Side-chain changes in a nanobody against a ribonuclease P protein

The starting design was a nanobody of 118 residues, modelled with its binding loops spread over strands, loops and helices of the ribonuclease P protein component from Candidatus Borkfalkia.

Target sequence: MYTRLKKNNEFQRLFTRGKKCFSPALIILYMPSDRMRLGVCVSKKHGKSVRRNRIKRLLREAFRRECPLFPRGYSVILIPKQAEEYSLSAFEKSLHSAMTREGLLK

Starting nanobody: QVQLVESGGGLVQAGGSLRLSCAASGSTFNILYMGWYRQAPGKERELVAAIAMGGTSTYYADSVKGRFTISRDNAKNTVYLQMNSLKPEDTAVYYCAAFDIKTLEEYWGQGTQVTVSS

Here is the predicted structure of the unmutated complex.
């Protein structure tokens, strides 16, 4: 279970102070937090409003599925790389692999 | 705007080495990472390696781990890809890329050909 990042200063703190990791589908920023928090950044380069909202839903669902695997709270920003198609399985796999590499999962 | 200029490509025999360079110029303050993609004929472009412009985070595709090393020189806004133990399957156009966190845009160089002969 996670709450959403909403305030601009929360995003800016992660952009400036957060640790960064990369994968083929995602750029991931993160830092320790008292609870799991998620922000998603999807720009106009990813498509029109309907497409951007679908991407956001996929990212949030991928994160929701991985949330129980975290042993402590983190604030996380997900930024999808541009692609012709987006899928839940690709985002979930990319997120799991990257967070495992960073040593953040049980 | 960010401009990226690649150099160092060429023809090399299998088992050999090449070092690619990518110099960034323009508005580089907000660049989160720089990295290298490659694209072989008939294949999709794939991320090969990336390095954060702050800190020490790196990424390598499984196909190049242990053979390729990405590094940076922040004073020159330049990243390097040292490619060792090259194989014919490494033949591709290699593109430098930089990601601007403020605009969420990825900038691309024009690419440099790497050809590995047997």
């Amino acid at each position: 279970m996670y709450t959403r990042l909403k305030k601009n200063n929360e995003f800016q703190r992660l952009f400036t102070r957060g640790k960064k990791c990369f994968s083929p589908a995602l750029i991931i920023l993160y830092m320790p937090s008292d609870r799991m928090r998620l922000g998603v950044c999807v720009s106009k380069k990813h498509g029109k409003s309907v497409r951007r909202n679908r991407i956001k839903r996929l990212l949030r669902e991928a994160f929701r599925r991985e949330c129980p695997l975290f042993p402590r709270g983190y604030s996380v920003i997900l930024i999808p790389k541009q692609a012709e198609e987006y899928s839940l399985s690709a985002f979930e796999k990319s997120l799991h692999s990257a967070m495992t590499r960073e040593g953040l999962l049980k | 705007q960010v401009q990226l200029v690649e150099s160092g490509g060429g023809l090399v025999q299998a088992g050999g080495s090449l070092r690619l360079s990518c110099a960034a110029s323009g508005s580089t303050f907000n660049i989160l990472y720089m990295g290298w993609y490659r694209q072989a004929p008939g294949k999709e472009r794939e991320l090969v390696a990336a390095i954060a412009m702050g800190g020490t985070s790196t990424y390598y595709a499984d196909s190049v781990k242990g053979r390729f090393t990405i590094s940076r020189d922040n004073a020159k806004n330049t990243v390097y890809l040292q490619m060792n133990s090259l194989k014919p399957e490494d033949t591709a156009v290699y593109y430098c890329a930089a990601f601007d966190i403020k605009t969420l845009e990825e900038y691309w160089g024009q690419g440099t050909q790497v050809t590995v002969s047997s």

Numbering runs sequentially along each chain and follows no antibody scheme. All structures were computed, and each ranking reflects how a model judged the predicted interface, with nothing measured.

The target's strand residue F22 lay against the binder's Y33 in CDR1 and A50, A52 and Y59 in CDR2. Y33 also met target I27 and, like framework Y37, hydrogen-bonded to target K81. Binder L32 rested on the target's K20, whose backbone formed a hydrogen bond with binder S57. From CDR3, F99 reached target I27, I101 reached F15, L104 reached C41, S43 and I79, and E105 reached K45. Each step below changed the binder and was compared with the template, meaning the best design up to that point.

Step 1, I51→L in CDR2, ranked level with the template. Both side chains only grazed target F22, so rearranging the branches of this hydrophobic residue offered the target little that was new. I51 stayed.

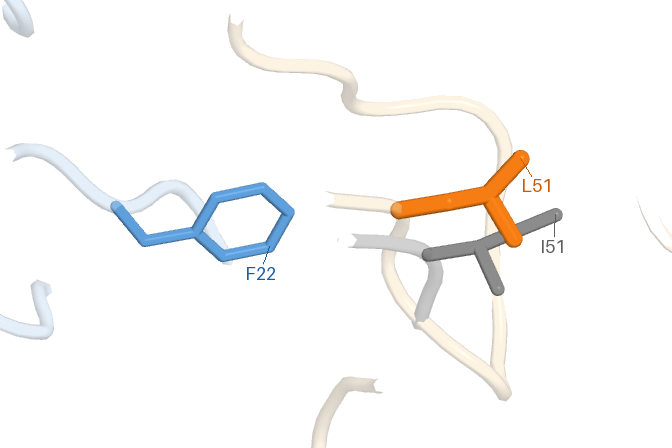
I51→L beside target F22, with the old side chain in gray, the new one in orange and target residues in blue. Throughout, dashed lines are the polar contacts of just the one model drawn; the discussion ignores those that don't recur across predictions.

In step 2, S57→T/F99→L ranked lower and was dropped. S57 had hydrogen-bonded to the backbone of target K20, and F99 had covered target I27. The variant could not be placed reliably on the target. An added methyl may have crowded the hydrogen bond, or leucine may have been a poor stand-in for a flat ring, but the two effects could not be separated.

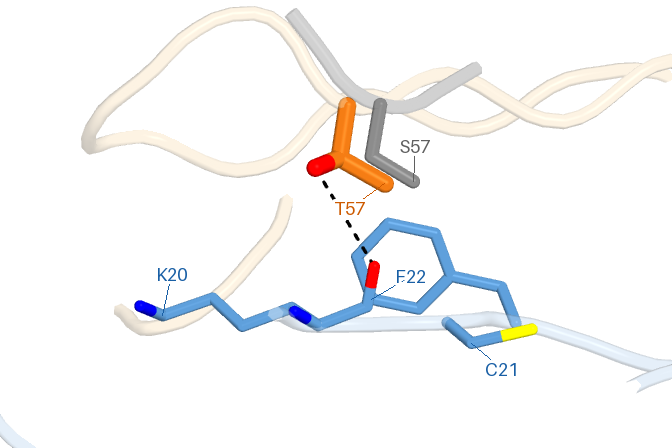
S57→T near target K20, C21 and F22.

Y59→E, step 3, ranked far lower. The tyrosine had lain across target F22, S23, P24 and R101, and with glutamate the model found no convincing arrangement. Although an acid can pair with arginine, this site probably needed the broad ring surface more than an opposite charge.

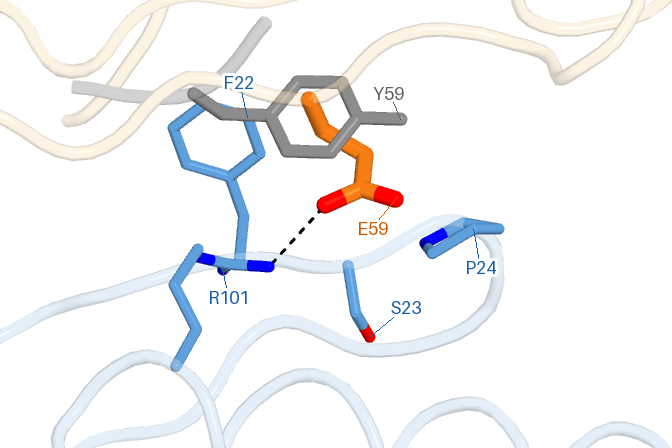
Y59→E with target F22, S23, P24 and R101.

Step 4 combined Y33→N/E105→Y and ranked far below the template. It removed the ring that met target F22 and I27, the hydrogen bond to target K81, and the acid beside target K45. No dependable binding orientation emerged, and either change could have been responsible.

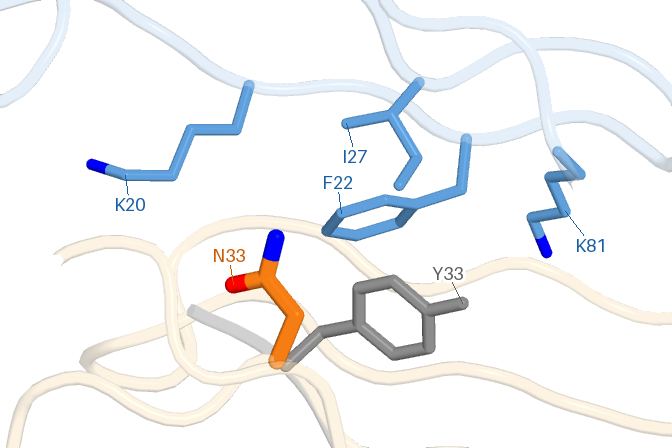
Y33→N near target K20, F22, I27 and K81, with the variant laid onto the earlier design's pose.

Step 5 made Y33→I alone, and it ranked lower, with an uncertain placement. Isoleucine is hydrophobic, but it lacks both the flat face that tyrosine had offered target F22 and I27 and the hydroxyl that could bond to target K81. Hydrophobicity alone was apparently not enough.

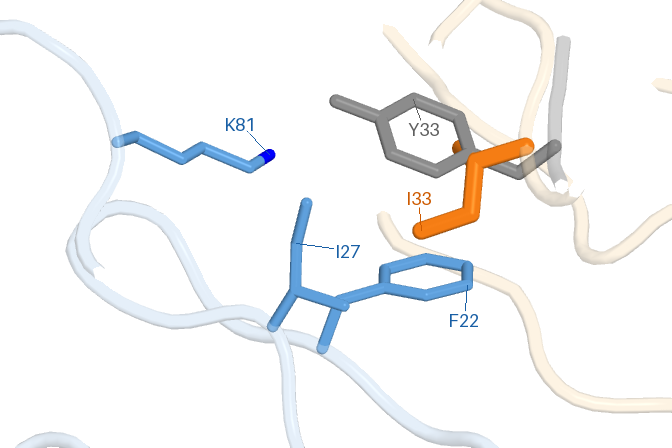
Y33→I among target F22, I27 and K81.

L32→I in CDR1 ranked higher at step 6 and became the template. Both residues leaned on target K20, whose long hydrocarbon stem can suit a nonpolar neighbour. Isoleucine branches closer to the backbone and may have fitted better or steadied the loop, though the unchanged contact left the gain unexplained.

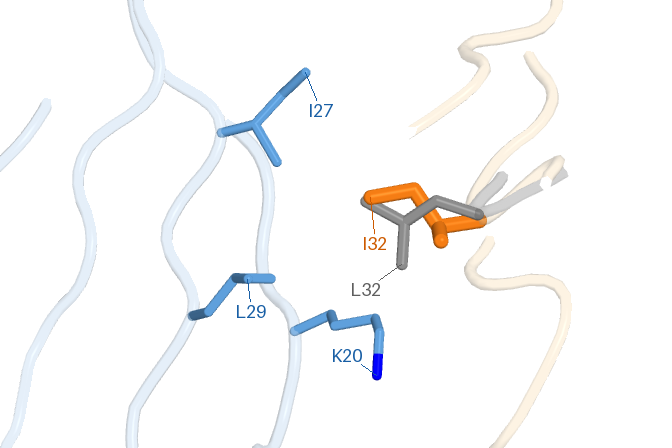
L32→I with target K20, I27 and L29.

Step 7, T58→M in CDR2, left the ranking about where it was. Threonine had only brushed target R101, whereas methionine hydrogen-bonded to it through the backbone, a bond that needs no particular side chain. Meanwhile binder Y59 lost touch with target S23. The template kept T58.

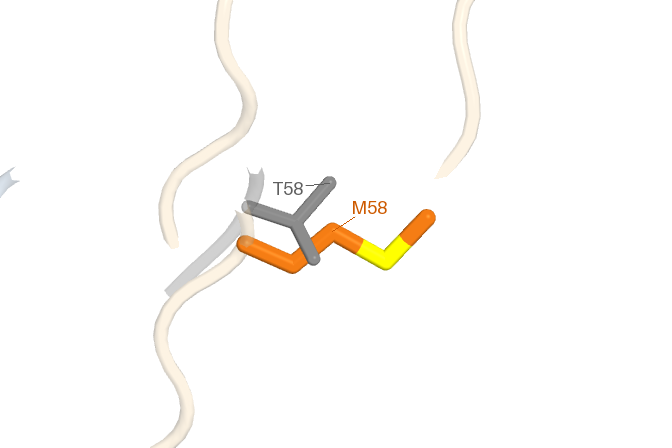
T58→M, with no target residue close enough to be drawn.

With I51→A in step 8, the ranking again held steady. Alanine skimmed target F22 much as isoleucine had. Since most of the side chain could go without consequence, it seemed to do little directly at the interface. The change was not kept.

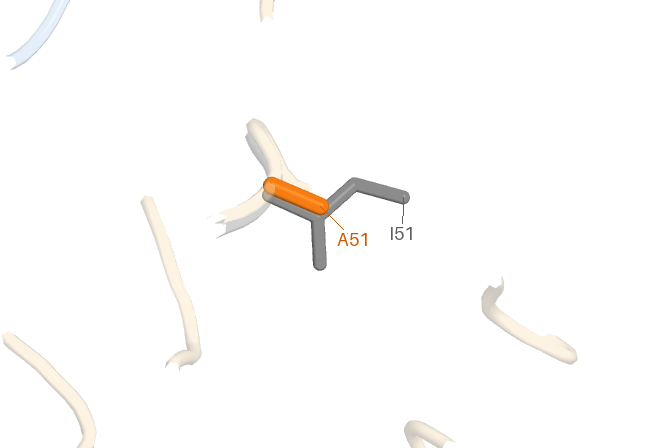
I51→A, with no target residue near enough to appear.

Step 9 introduced T103→H in CDR3 and ranked alongside the template. Threonine had made glancing contact with target S43, and histidine found no lasting partner. That contact looked dispensable, but the ring added nothing, and T103 remained.

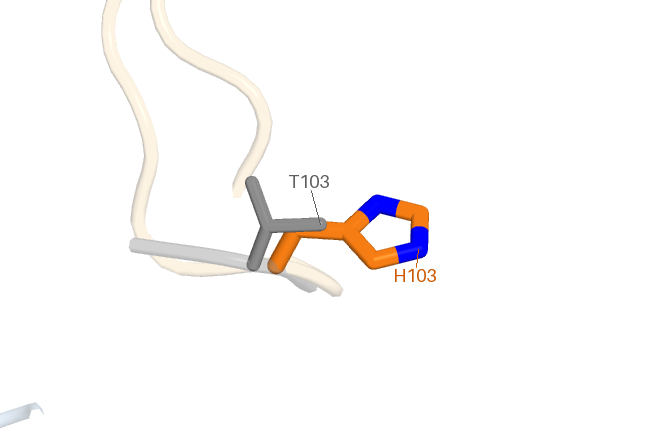
T103→H, with no target residue within drawing range.

A52→L ranked lower in step 10. Alanine had sat against target F22, and leucine reached both F22 and K20. However, binder S57 lost its bond to the target's K20 backbone, and binder Y59 came away from target S23. The branched, nonpolar group may have won its extra contact by displacing its CDR2 neighbours.

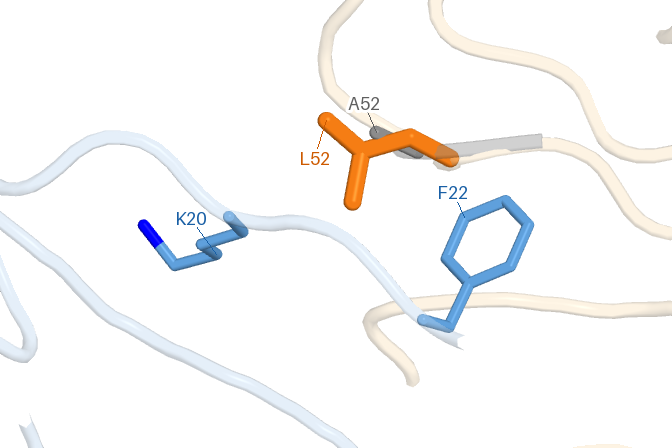
A52→L against target K20 and F22.

At step 11, F99→Y ranked higher and was carried forward with I32. Phenylalanine had by then been touching target I27 and I79, while tyrosine kept only I27. Elsewhere, binder Y33 settled against target K81, and the backbone of binder T58 bonded to target R101. The binder gave up the S57 bond to target K20, along with the contacts of Y59 with S23 and L104 with C41. The new hydroxyl had no evident bonding partner on the target, so the benefit may have come from this wider resettling.

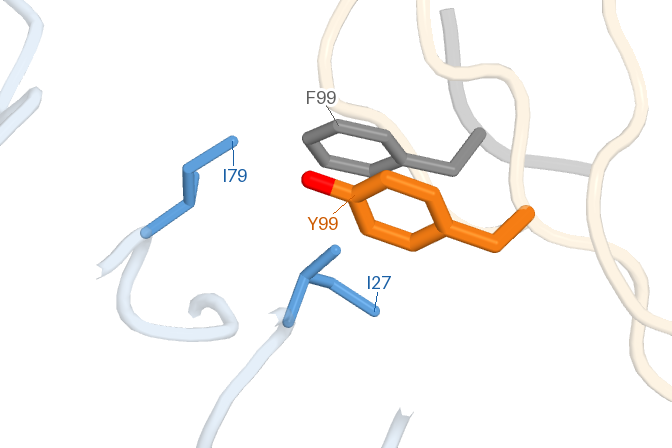
F99→Y near target I27 and I79.

Step 12, Y33→D/L104→I, ranked much lower and gave no trustworthy complex. Y33 had been bridging target F22, I27 and K81, and L104 had rested on target I79. Aspartate might attract a lysine, but it would put a charge beside hydrophobic residues. Given step 5, losing the ring was a likely cause, although the change at 104 was never tested alone.

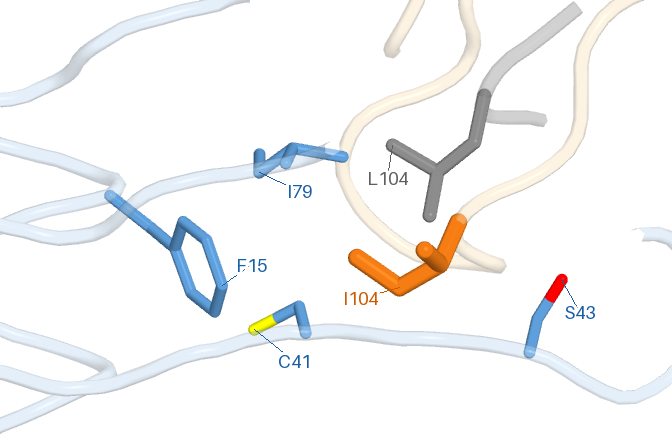
L104→I with target F15, C41, S43 and I79.

Step 13 repeated I51→L on the current template, where it ranked lower. Position 51 still only grazed target F22. The binder even regained the S57 bond to the target's K20 backbone and the L104 contact with C41, and its I101 reached target I79. These contacts did not explain the drop. A change that had been neutral on one template could evidently be costly on another.

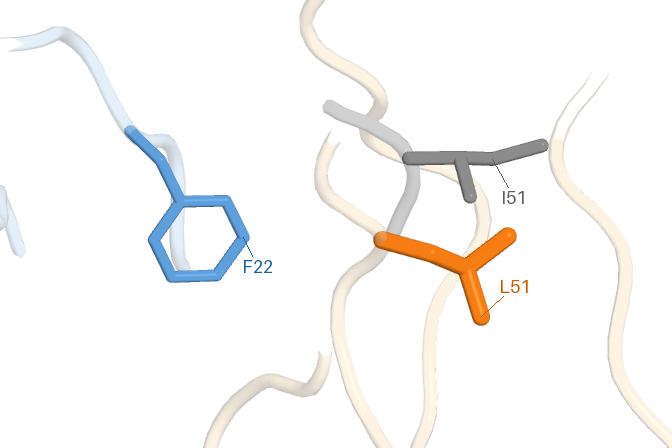
I51→L next to target F22.

E106→K in CDR3, step 14, ranked far lower, and the model could no longer position the binder with confidence. The glutamate had been only on the fringe of target K81, but charges act beyond touching distance. Reversing this one probably replaced attraction with repulsion on a lysine-rich surface.

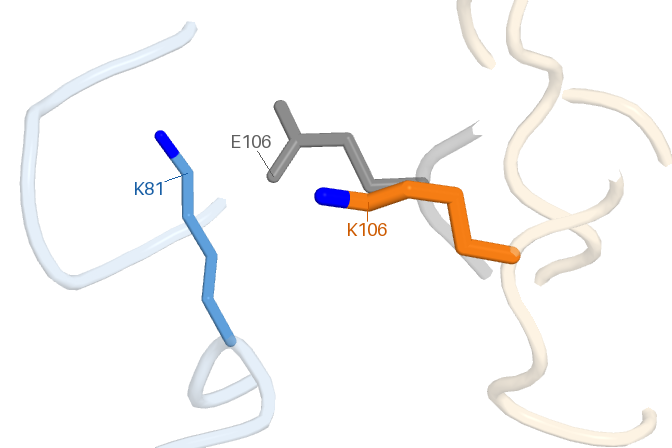
E106→K near target K81.

Y33→G/Y59→D ranked far beneath the template in step 15. Gone were the ring spanning target F22, I27 and K81 and the ring lying on target P24 and R101, and no credible pose remained. Neither glycine nor aspartate could supply comparable surface. The blame could not be divided, though replacing either tyrosine alone had already been costly.

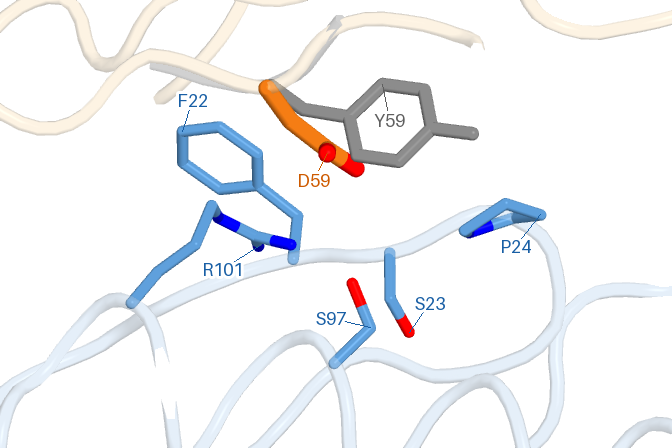
Y59→D near target F22, S23, P24, S97 and R101, with the variant laid onto the earlier design's pose.

Step 16, A52→E, made no real difference to the ranking and was not retained. Alanine's firm contact with target F22 gave way to light contact with K20 and F22. Binder I32 gained target I27, but binder S57 lost a hydrogen bond it had been making to target E102, and binder Y59 left target R101. A long polar side chain thus seemed tolerable here, although the acid formed no salt bridge with the nearby lysine.

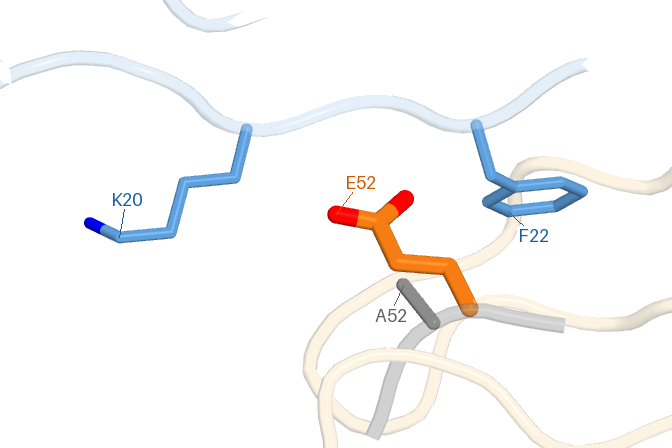
A52→E beside target K20 and F22.

In step 17, Y33→F ranked lower. The ring still met target F22 and I27 and now reached K20 and C21, but it lost both the packing and the hydrogen bond with K81. Binder E106 formed a salt bridge with that lysine, and binder L47 gained target F22 as A52 lost it. Among the replacements for Y33, only this one kept a defined pose, suggesting that the ring seated the binder and the hydroxyl added a useful link to K81.

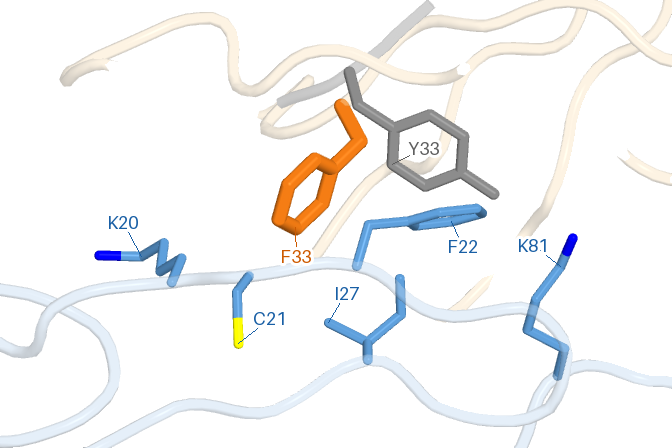
Y33→F among target K20, C21, F22, I27 and K81.

Step 18 paired A52→Q/T56→S, ranked higher and became the template. Glutamine kept alanine's contact with target F22 and added a hydrogen bond to the backbone of target K20. Position 56 had no stable partner before or after. Binder I32 picked up target I27, while binder T58 lost its backbone bond to target R101. Glutamine's amide can donate a hydrogen bond, which the side chains of leucine and charged glutamate cannot. That made Q52 a plausible source of the gain, but it was never tested apart from S56.

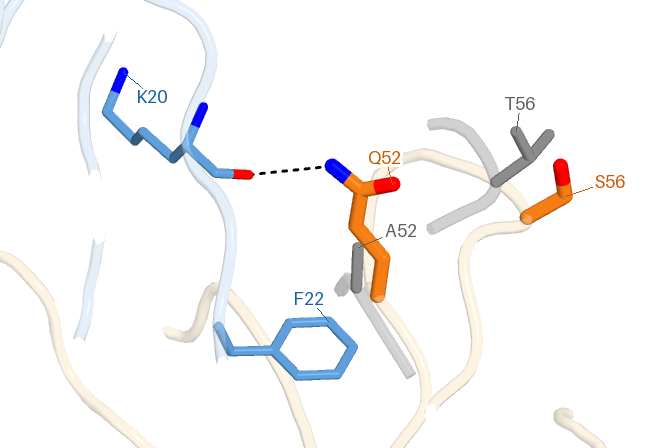
A52→Q/T56→S with target K20 and F22.

T28→I/I51→L, step 19, ranked about even with the template, and neither change was kept. Position 28 in CDR1 stayed clear of the target with either residue, and position 51 once more only skimmed target F22. Neither change gave the target new surface to pack against.

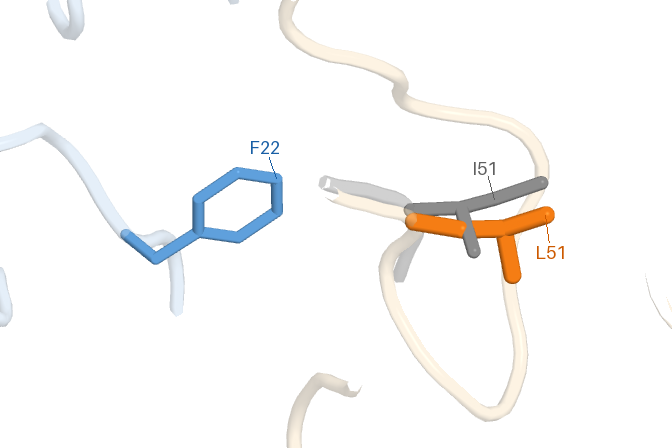
I51→L alongside target F22.

The best design overall was that of step 18, carrying L32→I/A52→Q/T56→S/F99→Y. It ranked far higher than the start, although its predicted interface was only moderately confident and real binding remained unknown.

Final nanobody: QVQLVESGGGLVQAGGSLRLSCAASGSTFNIIYMGWYRQAPGKERELVAAIQMGGSSTYYADSVKGRFTISRDNAKNTVYLQMNSLKPEDTAVYYCAAYDIKTLEEYWGQGTQVTVSS

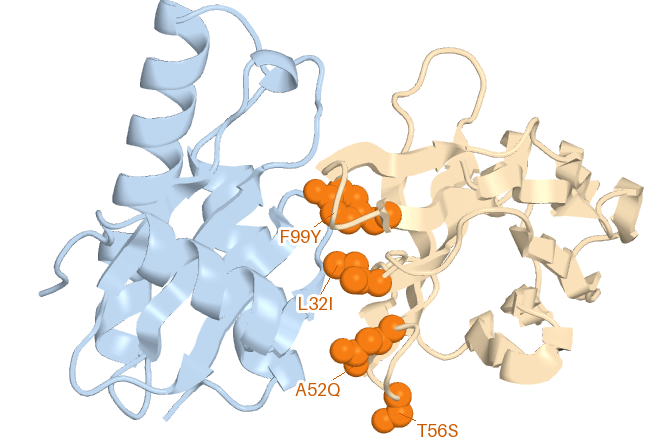
The whole final complex, with the target pale blue, the binder pale orange and the side chains that differ from the start as orange spheres.

For this target, the predictions favored an aromatic core around its F22 and I27. Binder Y33 supplied a ring for both and a hydroxyl for target K81, while Y59 covered target F22, P24 and R101. Tyrosine was preferred to phenylalanine at binder 99, over target I27, and isoleucine to leucine at binder 32, against target K20. At binder 52, the favored design had a neutral amide that reached the target's K20 backbone while staying against F22.

Around that core, the modelled interface used nonpolar side chains, with binder L47 on target P24, A50 on F22, I101 on F15 and K20, and L104 on I79. Target K45 formed a salt bridge with binder E105 and a hydrogen bond with the backbone of T103. None of these side chains was shown to be essential, and changes at binder 28, 51, 58 and 103 brought no gain. The predictions argued against replacing Y33 or Y59, against leucine at 52, and against a positive charge at 106, where glutamate suited the target's neighbouring K81.